Interviewer: The target is a DUF6155 family protein from Paenibacillus: MLKLSNSTIKKHLKNLTREELEAEILNMTKIYPIIQEHYFSILFPDSEEVLDKYKKIIEKELVHKGEILRYQIMKQAIKDFSNVSTNKGQIAELMIFTVECGVDFTLSYGDIDDEKSGGFGDGMMELYSDYLGYLEEEDPK

The starting minibinder is: MAKKKKEDDKEELRKVADALEARMQKIKEKFEKWIKKFEEYSKKNGDKDDEKEKMIKKFLKEMGELIEDFFEEVMKLLKEAQ

Predicted structure:
């Protein structure tokens, strides 16, 4: 994997005018959504628009196709938002929201307080089946 | 008037932190209640469903790690806000 040192990058940047530096940054915001989101968060730190986007990503990983928990994808989404947002309260909210969604989704496999789900044993068979399917998908061969 | 507003802001921040901590505790209690129910089920069926029990335990362990990792970070963020 190619990796550049900060000193190599700085040598390039030292050769640019202020206008060229601005153009380079603006071009990066056009190419890389996470960089655009970062600047949006800096300029509008109280807006919930970026937070809501990441909440939808988290919900999609839990609800879509009955997939169980994609822990690595959820952790990556939190990490990405933590690098994007300057609002620590929103970062905390996303973390709590993620855990809450995961716990509530787990409960759906054996609803402790709801007998409509066909009992705890049926839920455990479903959970086993879904998790086994998930592991086979992650490691197909 | 400025002093009063600063004290009101500090009290409001404390209320928000308390609410978030209460919310996190509720989530943990829900998960622990589910685990206790799973443990009771496993006692009745553990010898017959050893592979199933192992896989569900693995899933629950991963969920437990998610809870601990994220809630520890939330507590860290709440301390920094104070």
């Amino acid at each position: 994997m190619l990796k550049l040192s900060n000193s190599t990058i700085k040598k390039h940047l030292k050769n640019l005018t202020r206008e060229e530096l601005e153009a380079e940054i603006l071009n990066m915001t056009k190419i890389y959504p996470i960089i655009q989101e970062h600047y949006f968060s800096i300029l509008f730190p109280d807006s919930e628009e970026v937070l809501d986007k990441y909440k939808k990503i988290i919900e999609k990983e839990l609800v879509h196709k009955g997939e169980i928990l994609r822990y690595q994808i959820m952790k990556q989404a939190i990490k990405d938002f933590s690098n994007v947002s300057t609002n620590k309260g929103q970062i905390a909210e996303l973390m709590i929201f993620t855990v809450e969604c995961g716990v509530d989704f787990t409960l759906s496999y054996g609803d402790i307080d709801d007998e409509k789900s066909g009992g705890f044993g049926d839920g455990m068979m479903e959970l086993y089946s879904d998790y086994l399917g998930y592991l086979e998908e992650e490691d197909p061969k | 008037m400025a002093k009063k507003k600063k004290e009101d802001d500090k009290e409001e921040l404390r209320k928000v932190a308390d609410a978030l901590e209460a919310r996190m505790q509720k989530i943990k209690e829900k998960f622990e209640k589910w685990i206790k129910k799973f443990e009771e089920y496993s006692k009745k069926n553990g010898d017959k469903d050893d592979e199933k029990e192992k896989m569900i335990k693995k899933f629950l362990k991963e969920m437990g790690e998610l809870i601990e990792d994220f809630f520890e970070e939330v507590m860290k963020l709440l301390k920094e806000a104070q």

Designer: All structures and outcomes here are computed predictions, not measurements.

Interviewer: What happens with binder arginine 23 to alanine, lysine 52 to leucine, leucine 60 to proline and phenylalanine 71 to leucine?

Designer: The variant ranks far lower, and the model cannot place it reliably. Alanine cannot keep Arg23's salt bridges to target Glu93 and Glu100, and proline may disrupt the binder's second helix, but neither is tested alone.

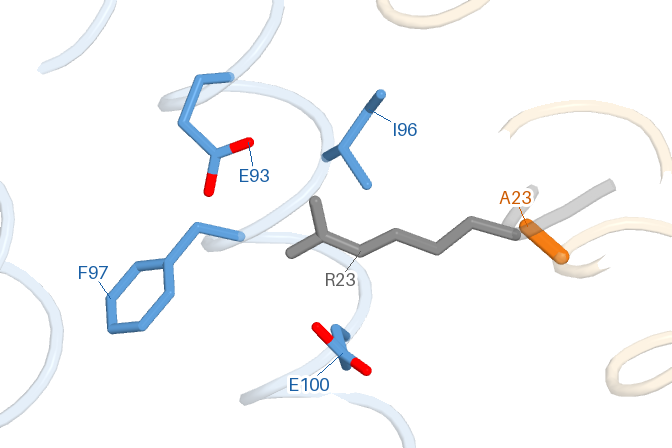
Arginine 23 to alanine, overlaid on the earlier pose near target Glu93 and Glu100, with old side chains gray, new ones orange and target residues blue. These views use one predicted model apiece and draw its polar contacts as dashes; only those that persist from model to model count as bonds in the text.

Interviewer: And lysine 33 to asparagine with methionine 55 to valine?

Designer: Both are predicted to be tolerated, without gain. Position 33 lets go of target Ile112, while the shorter Val55 keeps target Tyr128 and Tyr131 but loses Leu135. The starting design remains the incumbent.

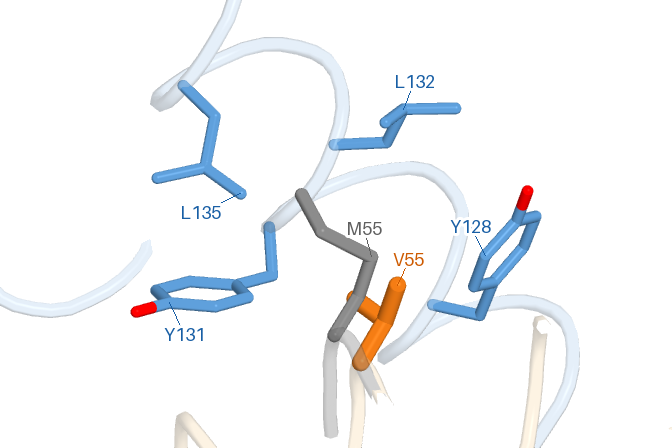
Methionine 55 to valine, with target Tyr128, Tyr131 and Leu135.

Interviewer: Phenylalanine 38 to isoleucine, tyrosine 41 to glutamine, glutamate 73 to alanine and valine 74 to alanine?

Designer: The predicted effect is strongly negative, with no dependable pose. The aromatics covered target Phe120 and Met124, and positions 73 and 74 met target Met95. Trimming both patches probably removes too much packing.

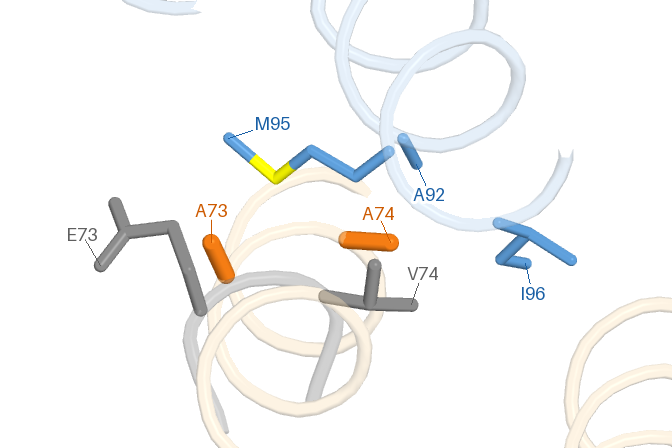
Valine 74 and glutamate 73 to alanine, overlaid on the earlier pose near target Ala92, Met95 and Ile96.

Interviewer: Leucine 20 to methionine, arginine 23 to tyrosine and methionine 24 to phenylalanine?

Designer: Predicted affinity is much lower. All originally touch target Ile96, but only Met20 still does, and the binder shifts. Tyr23 rests against target Glu100 but lacks the charge for arginine's salt bridges.

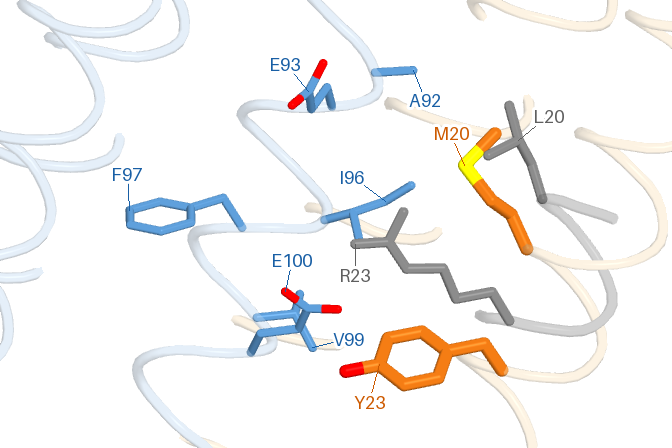
Arginine 23 to tyrosine and leucine 20 to methionine, with target Glu93, Ile96 and Glu100.

Interviewer: Tyrosine 41 to tryptophan, lysine 44 to arginine, methionine 63 to glutamine and leucine 66 to phenylalanine?

Designer: This ranks higher and becomes the incumbent. Gln63 keeps methionine's contact with target Leu69 and adds hydrogen bonds to Thr106 and the Gly102 backbone. Phe66 extends beyond target Tyr71 to Thr98 and Val99. Trp41 keeps tyrosine's partners, and Arg44 makes no lasting contact. The new bonds and broader packing may both contribute.

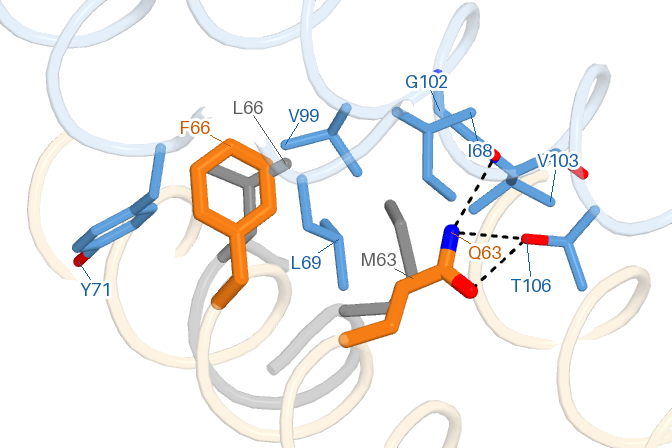
Methionine 63 to glutamine and leucine 66 to phenylalanine, with target Tyr71, Val99, Gly102 and Thr106.

Interviewer: Tryptophan 34 to isoleucine and aspartate 69 to glutamate?

Designer: The pair is predicted to be advantageous, and both carry forward. On the first helix, Ile34 keeps target Thr106, Leu107 and Phe120, exchanging Gly110 and Met124 for Ile112. On the second, the longer Glu69 reaches a salt bridge with target Lys75 that aspartate lacked. Binder Lys37 also gains a hydrogen bond to the backbone of target Asp114.

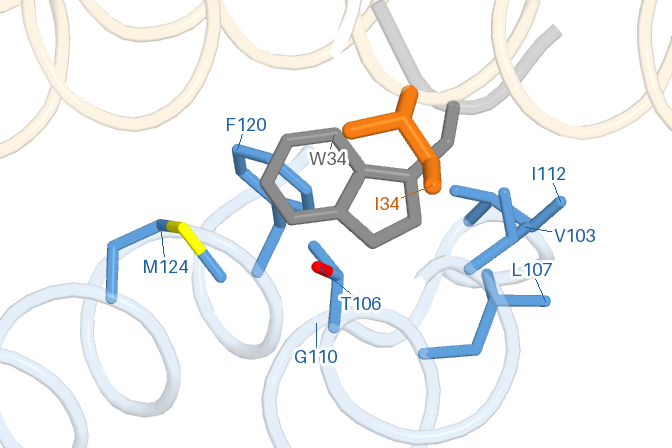
Tryptophan 34 to isoleucine, with target Thr106, Leu107, Ile112 and Phe120.

Interviewer: Tryptophan 41 to tyrosine, lysine 52 to tryptophan, phenylalanine 66 to asparagine and valine 74 to isoleucine?

Designer: By the model, this is far less likely to bind, and the pose moves. Asn66 retains only target Tyr71, Trp52 loses target Tyr128, and Ile74 loses target Ala92. Tyr41 trades target Met125 for Ile112 and Phe120. Losing the ring at 66 is one plausible cause.

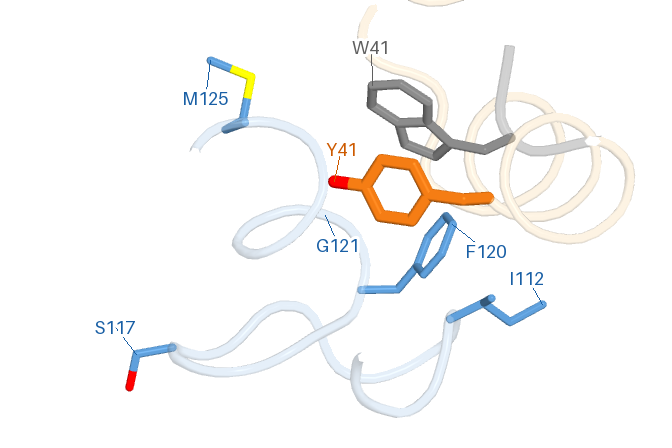
Tryptophan 41 to tyrosine, with target Ile112, Phe120, Gly121 and Met125.

Interviewer: Phenylalanine 31 to leucine and isoleucine 34 to valine?

Designer: They are predicted to be severely damaging. Position 31 only grazes target Val103 either way. The shorter Val34 loses target Ile112, as do binder Lys33 and Lys37, suggesting a looser hold on that loop, though Leu31 could also disturb the binder's own packing.

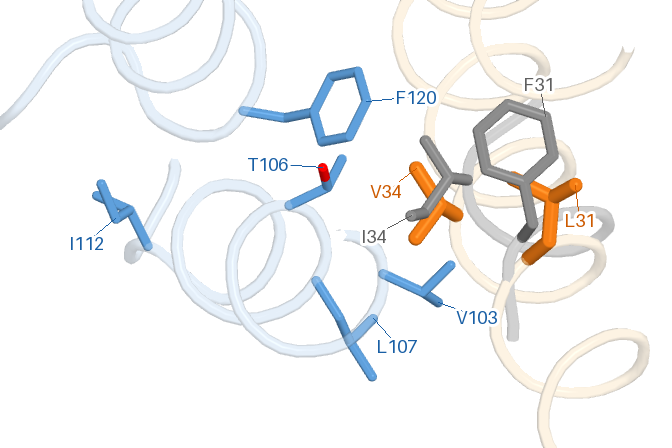
Isoleucine 34 to valine and phenylalanine 31 to leucine, with target Val103, Leu107 and Ile112.

Interviewer: Isoleucine 27 to tryptophan, glutamine 63 to threonine, phenylalanine 71 to lysine and leucine 77 to isoleucine?

Designer: The ranking falls sharply, and the binder repositions. Thr63 loses glutamine's hydrogen bonds, Lys71 abandons the hydrophobic target Val99, and Trp27 swaps target Val103 for Val99. Ile77 keeps leucine's partners, so the other substitutions look more suspect.

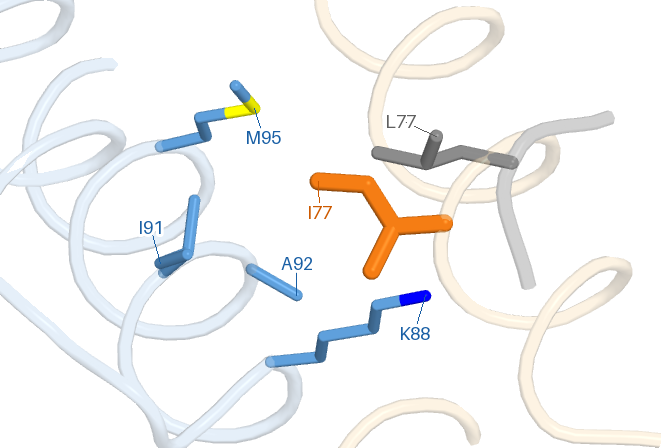
Leucine 77 to isoleucine, with the old binder overlaid on the new pose near target Lys88, Ile91 and Ala92.

Interviewer: Methionine 24 to isoleucine, leucine 60 to histidine, phenylalanine 66 to tyrosine and leucine 77 to valine?

Designer: Predicted affinity drops steeply. In a shifted pose, Tyr66 leaves target Lys75, Thr98 and Val99 for Tyr131 and Leu135, perhaps because its hydroxyl suits the original site poorly. His60 loses a faint touch on target Thr106, Ile24 keeps target Ile96, and Val77 trades target Ala92 for Met95.

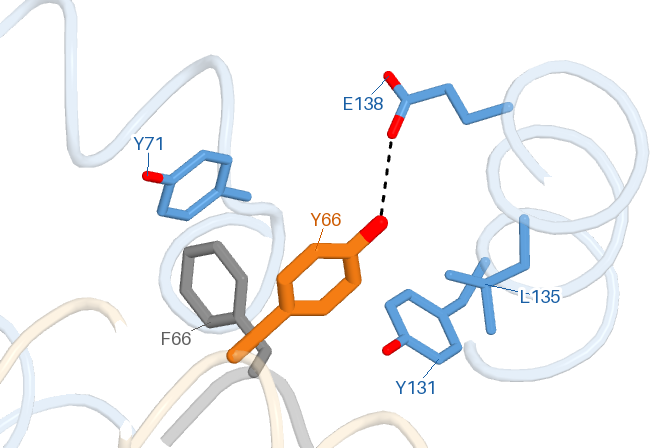
Phenylalanine 66 to tyrosine, with the old binder overlaid on the new pose near target Tyr71, Tyr131 and Leu135.

Interviewer: Lysine 52 to glutamate, leucine 77 to aspartate and glutamate 80 to aspartate?

Designer: The predicted effect is neutral, so the incumbent stays. Glu52 lies against target Met125 and Tyr128 despite the charge reversal. Asp77 gives up leucine's packing and Asp80 loses the salt bridge to target Lys88, suggesting this end of the helix is forgiving.

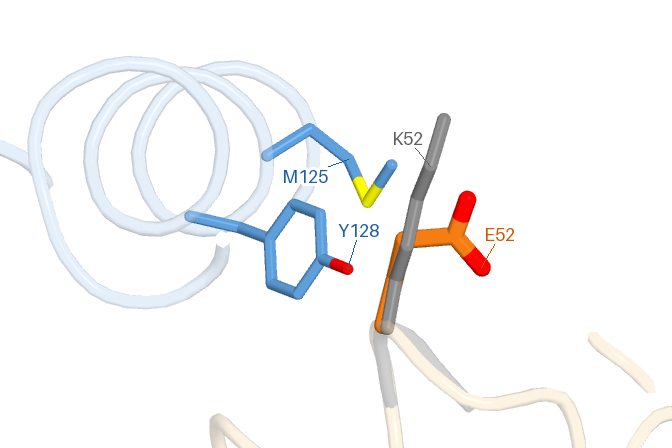
Lysine 52 to glutamate, with target Met125 and Tyr128.

Interviewer: Lysine 4 to asparagine and glutamate 40 to arginine?

Designer: The rank hardly moves. Position 4 has no steady partner either way, and Arg40 drops a hydrogen bond to target Ser117 that seems dispensable.

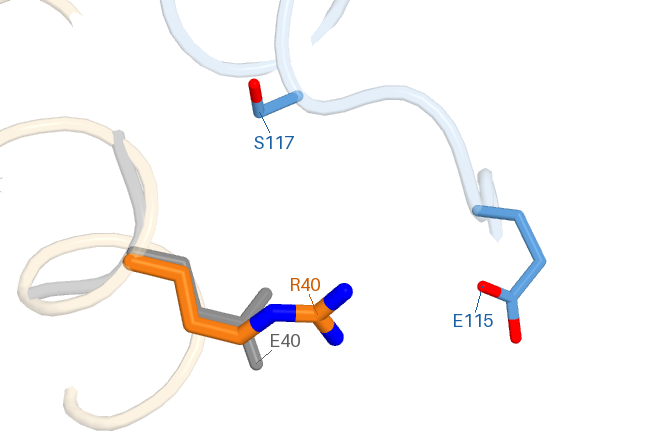
Glutamate 40 to arginine, with target Glu115 and Ser117.

Interviewer: Glutamate 32 to asparagine, lysine 33 to glutamate, glutamine 63 to leucine and phenylalanine 70 to isoleucine?

Designer: Predicted affinity is about unchanged, and none is kept. Leu63 sits against target Gly102 without glutamine's side-chain hydrogen bonds, so those appear optional. Ile70 keeps target Met95 and Val99 while losing Lys75, Ile78 and Thr98. Glu33 releases target Ile112, and position 32 stays out of contact.

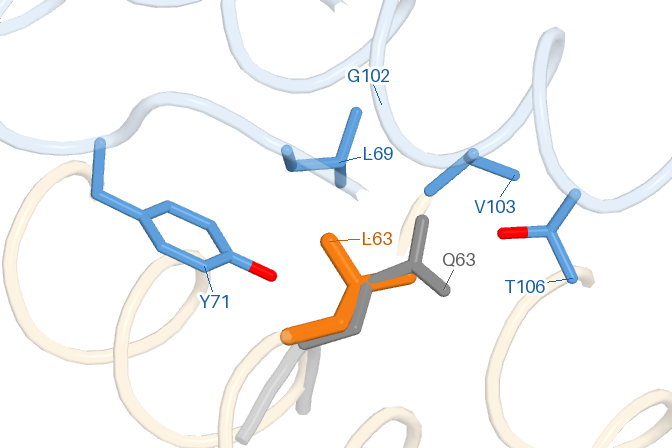
Glutamine 63 to leucine, with target Leu69, Tyr71, Gly102 and Thr106.

Interviewer: Arginine 23 to lysine, methionine 24 to leucine, phenylalanine 38 to histidine and leucine 78 to valine?

Designer: This ranks far below the incumbent. Lys23 stays positive yet loses the bridges to target Glu93 and Glu100, hinting that arginine's reach and forked tip matter. Leu24 and His38 still meet target Ile96 and Phe120 respectively, while Val78 loses a marginal contact with target Ala92.

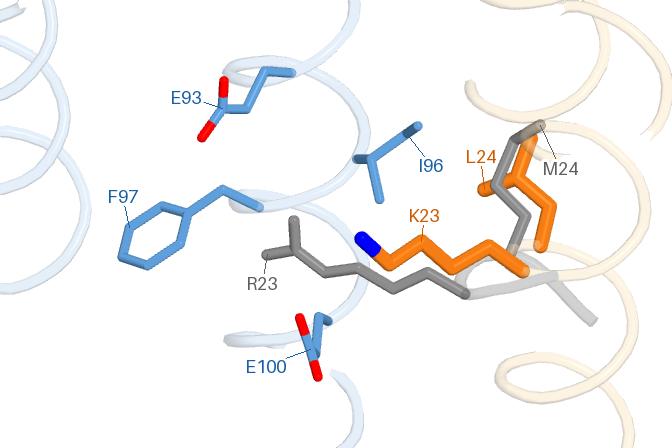
Arginine 23 to lysine and methionine 24 to leucine, with target Glu93, Ile96 and Glu100.

Interviewer: Lysine 5 to leucine, methionine 24 to glutamate, glutamate 62 to aspartate and alanine 81 to methionine?

Designer: By the model, it is about as likely to bind, leaving the incumbent in place. Met81 adds target Gly89 to alanine's contact with Lys88. Even glutamate at 24 keeps target Ile96, and positions 5 and 62 contribute little contact before or after.

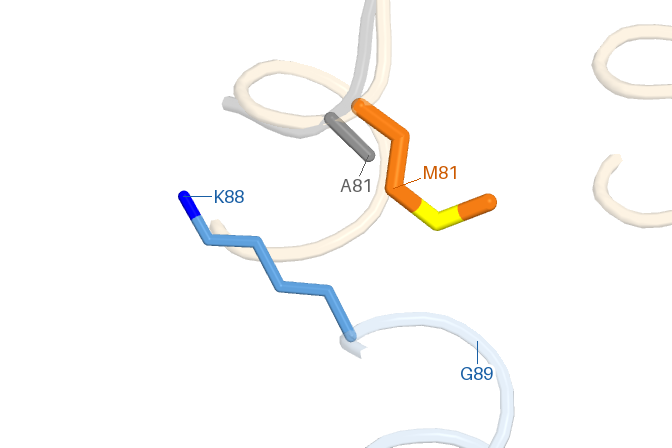
Alanine 81 to methionine, with target Lys88 and Gly89.

Interviewer: Glutamate 53 to valine, phenylalanine 70 to methionine and alanine 81 to methionine?

Designer: The predicted effect is positive, and all are kept. Val53 brushes target Met125, where glutamate had no partner, and Met81 again reaches target Gly89. Met70 narrows phenylalanine's contacts to target Met95 and Val99. The contacts don't clearly explain the gain, and Met81 brought none in its earlier combination.

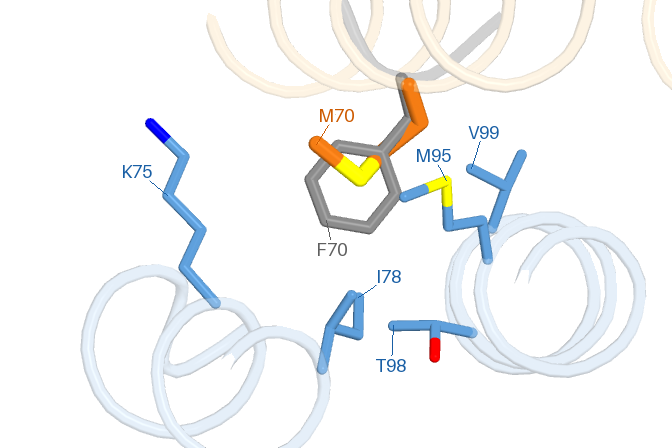
Phenylalanine 70 to methionine, with target Lys75, Ile78, Met95, Thr98 and Val99.

Interviewer: Which design ranks highest overall?

Designer: That variant, far above the start and with a confidently predicted interface: MAKKKKEDDKEELRKVADALEARMQKIKEKFEKIIKKFEEWSKRNGDKDDEKVKMIKKFLKEQGEFIEEMFEEVMKLLKEMQ

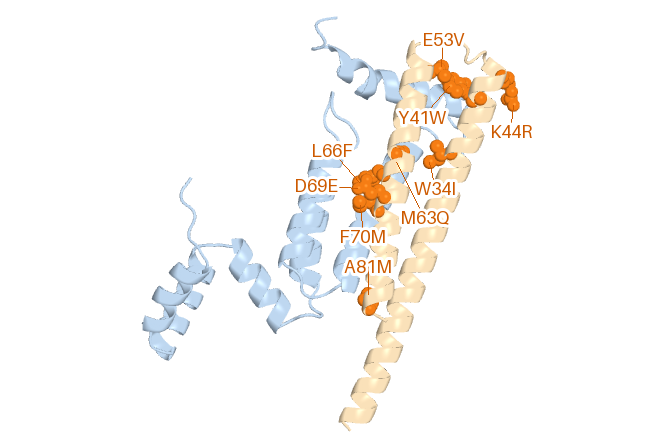
The final complex, target pale blue and binder pale orange, with side chains that differ from the start as orange spheres.

Interviewer: What does this target want from a binder?

Designer: The predictions favor two helices laying hydrophobic side chains along the target, supported by salt bridges, although grouped substitutions leave individual credit uncertain.

On the first helix, they favor Arg23 facing target Glu93 and Glu100, Ile34 against target Leu107 and Ile112, and aromatics at 38 and 41 near target Phe120 and Gly121. On the second, they favor Phe66, Met70, Phe71 and Val74 over the target's Met95 to Val99 stretch, Gln63 or leucine beside target Gly102, and Glu69 opposite target Lys75. Binder Phe59, against target Leu69 and Leu127, is never varied.

Binder positions 24, 33, 40, 52, 77 and 80 can accept polar or charged replacements. The predictions argue against combinations that replace Arg23, shorten Ile34, put polar groups at 66 or 71, or introduce a mid-helix proline.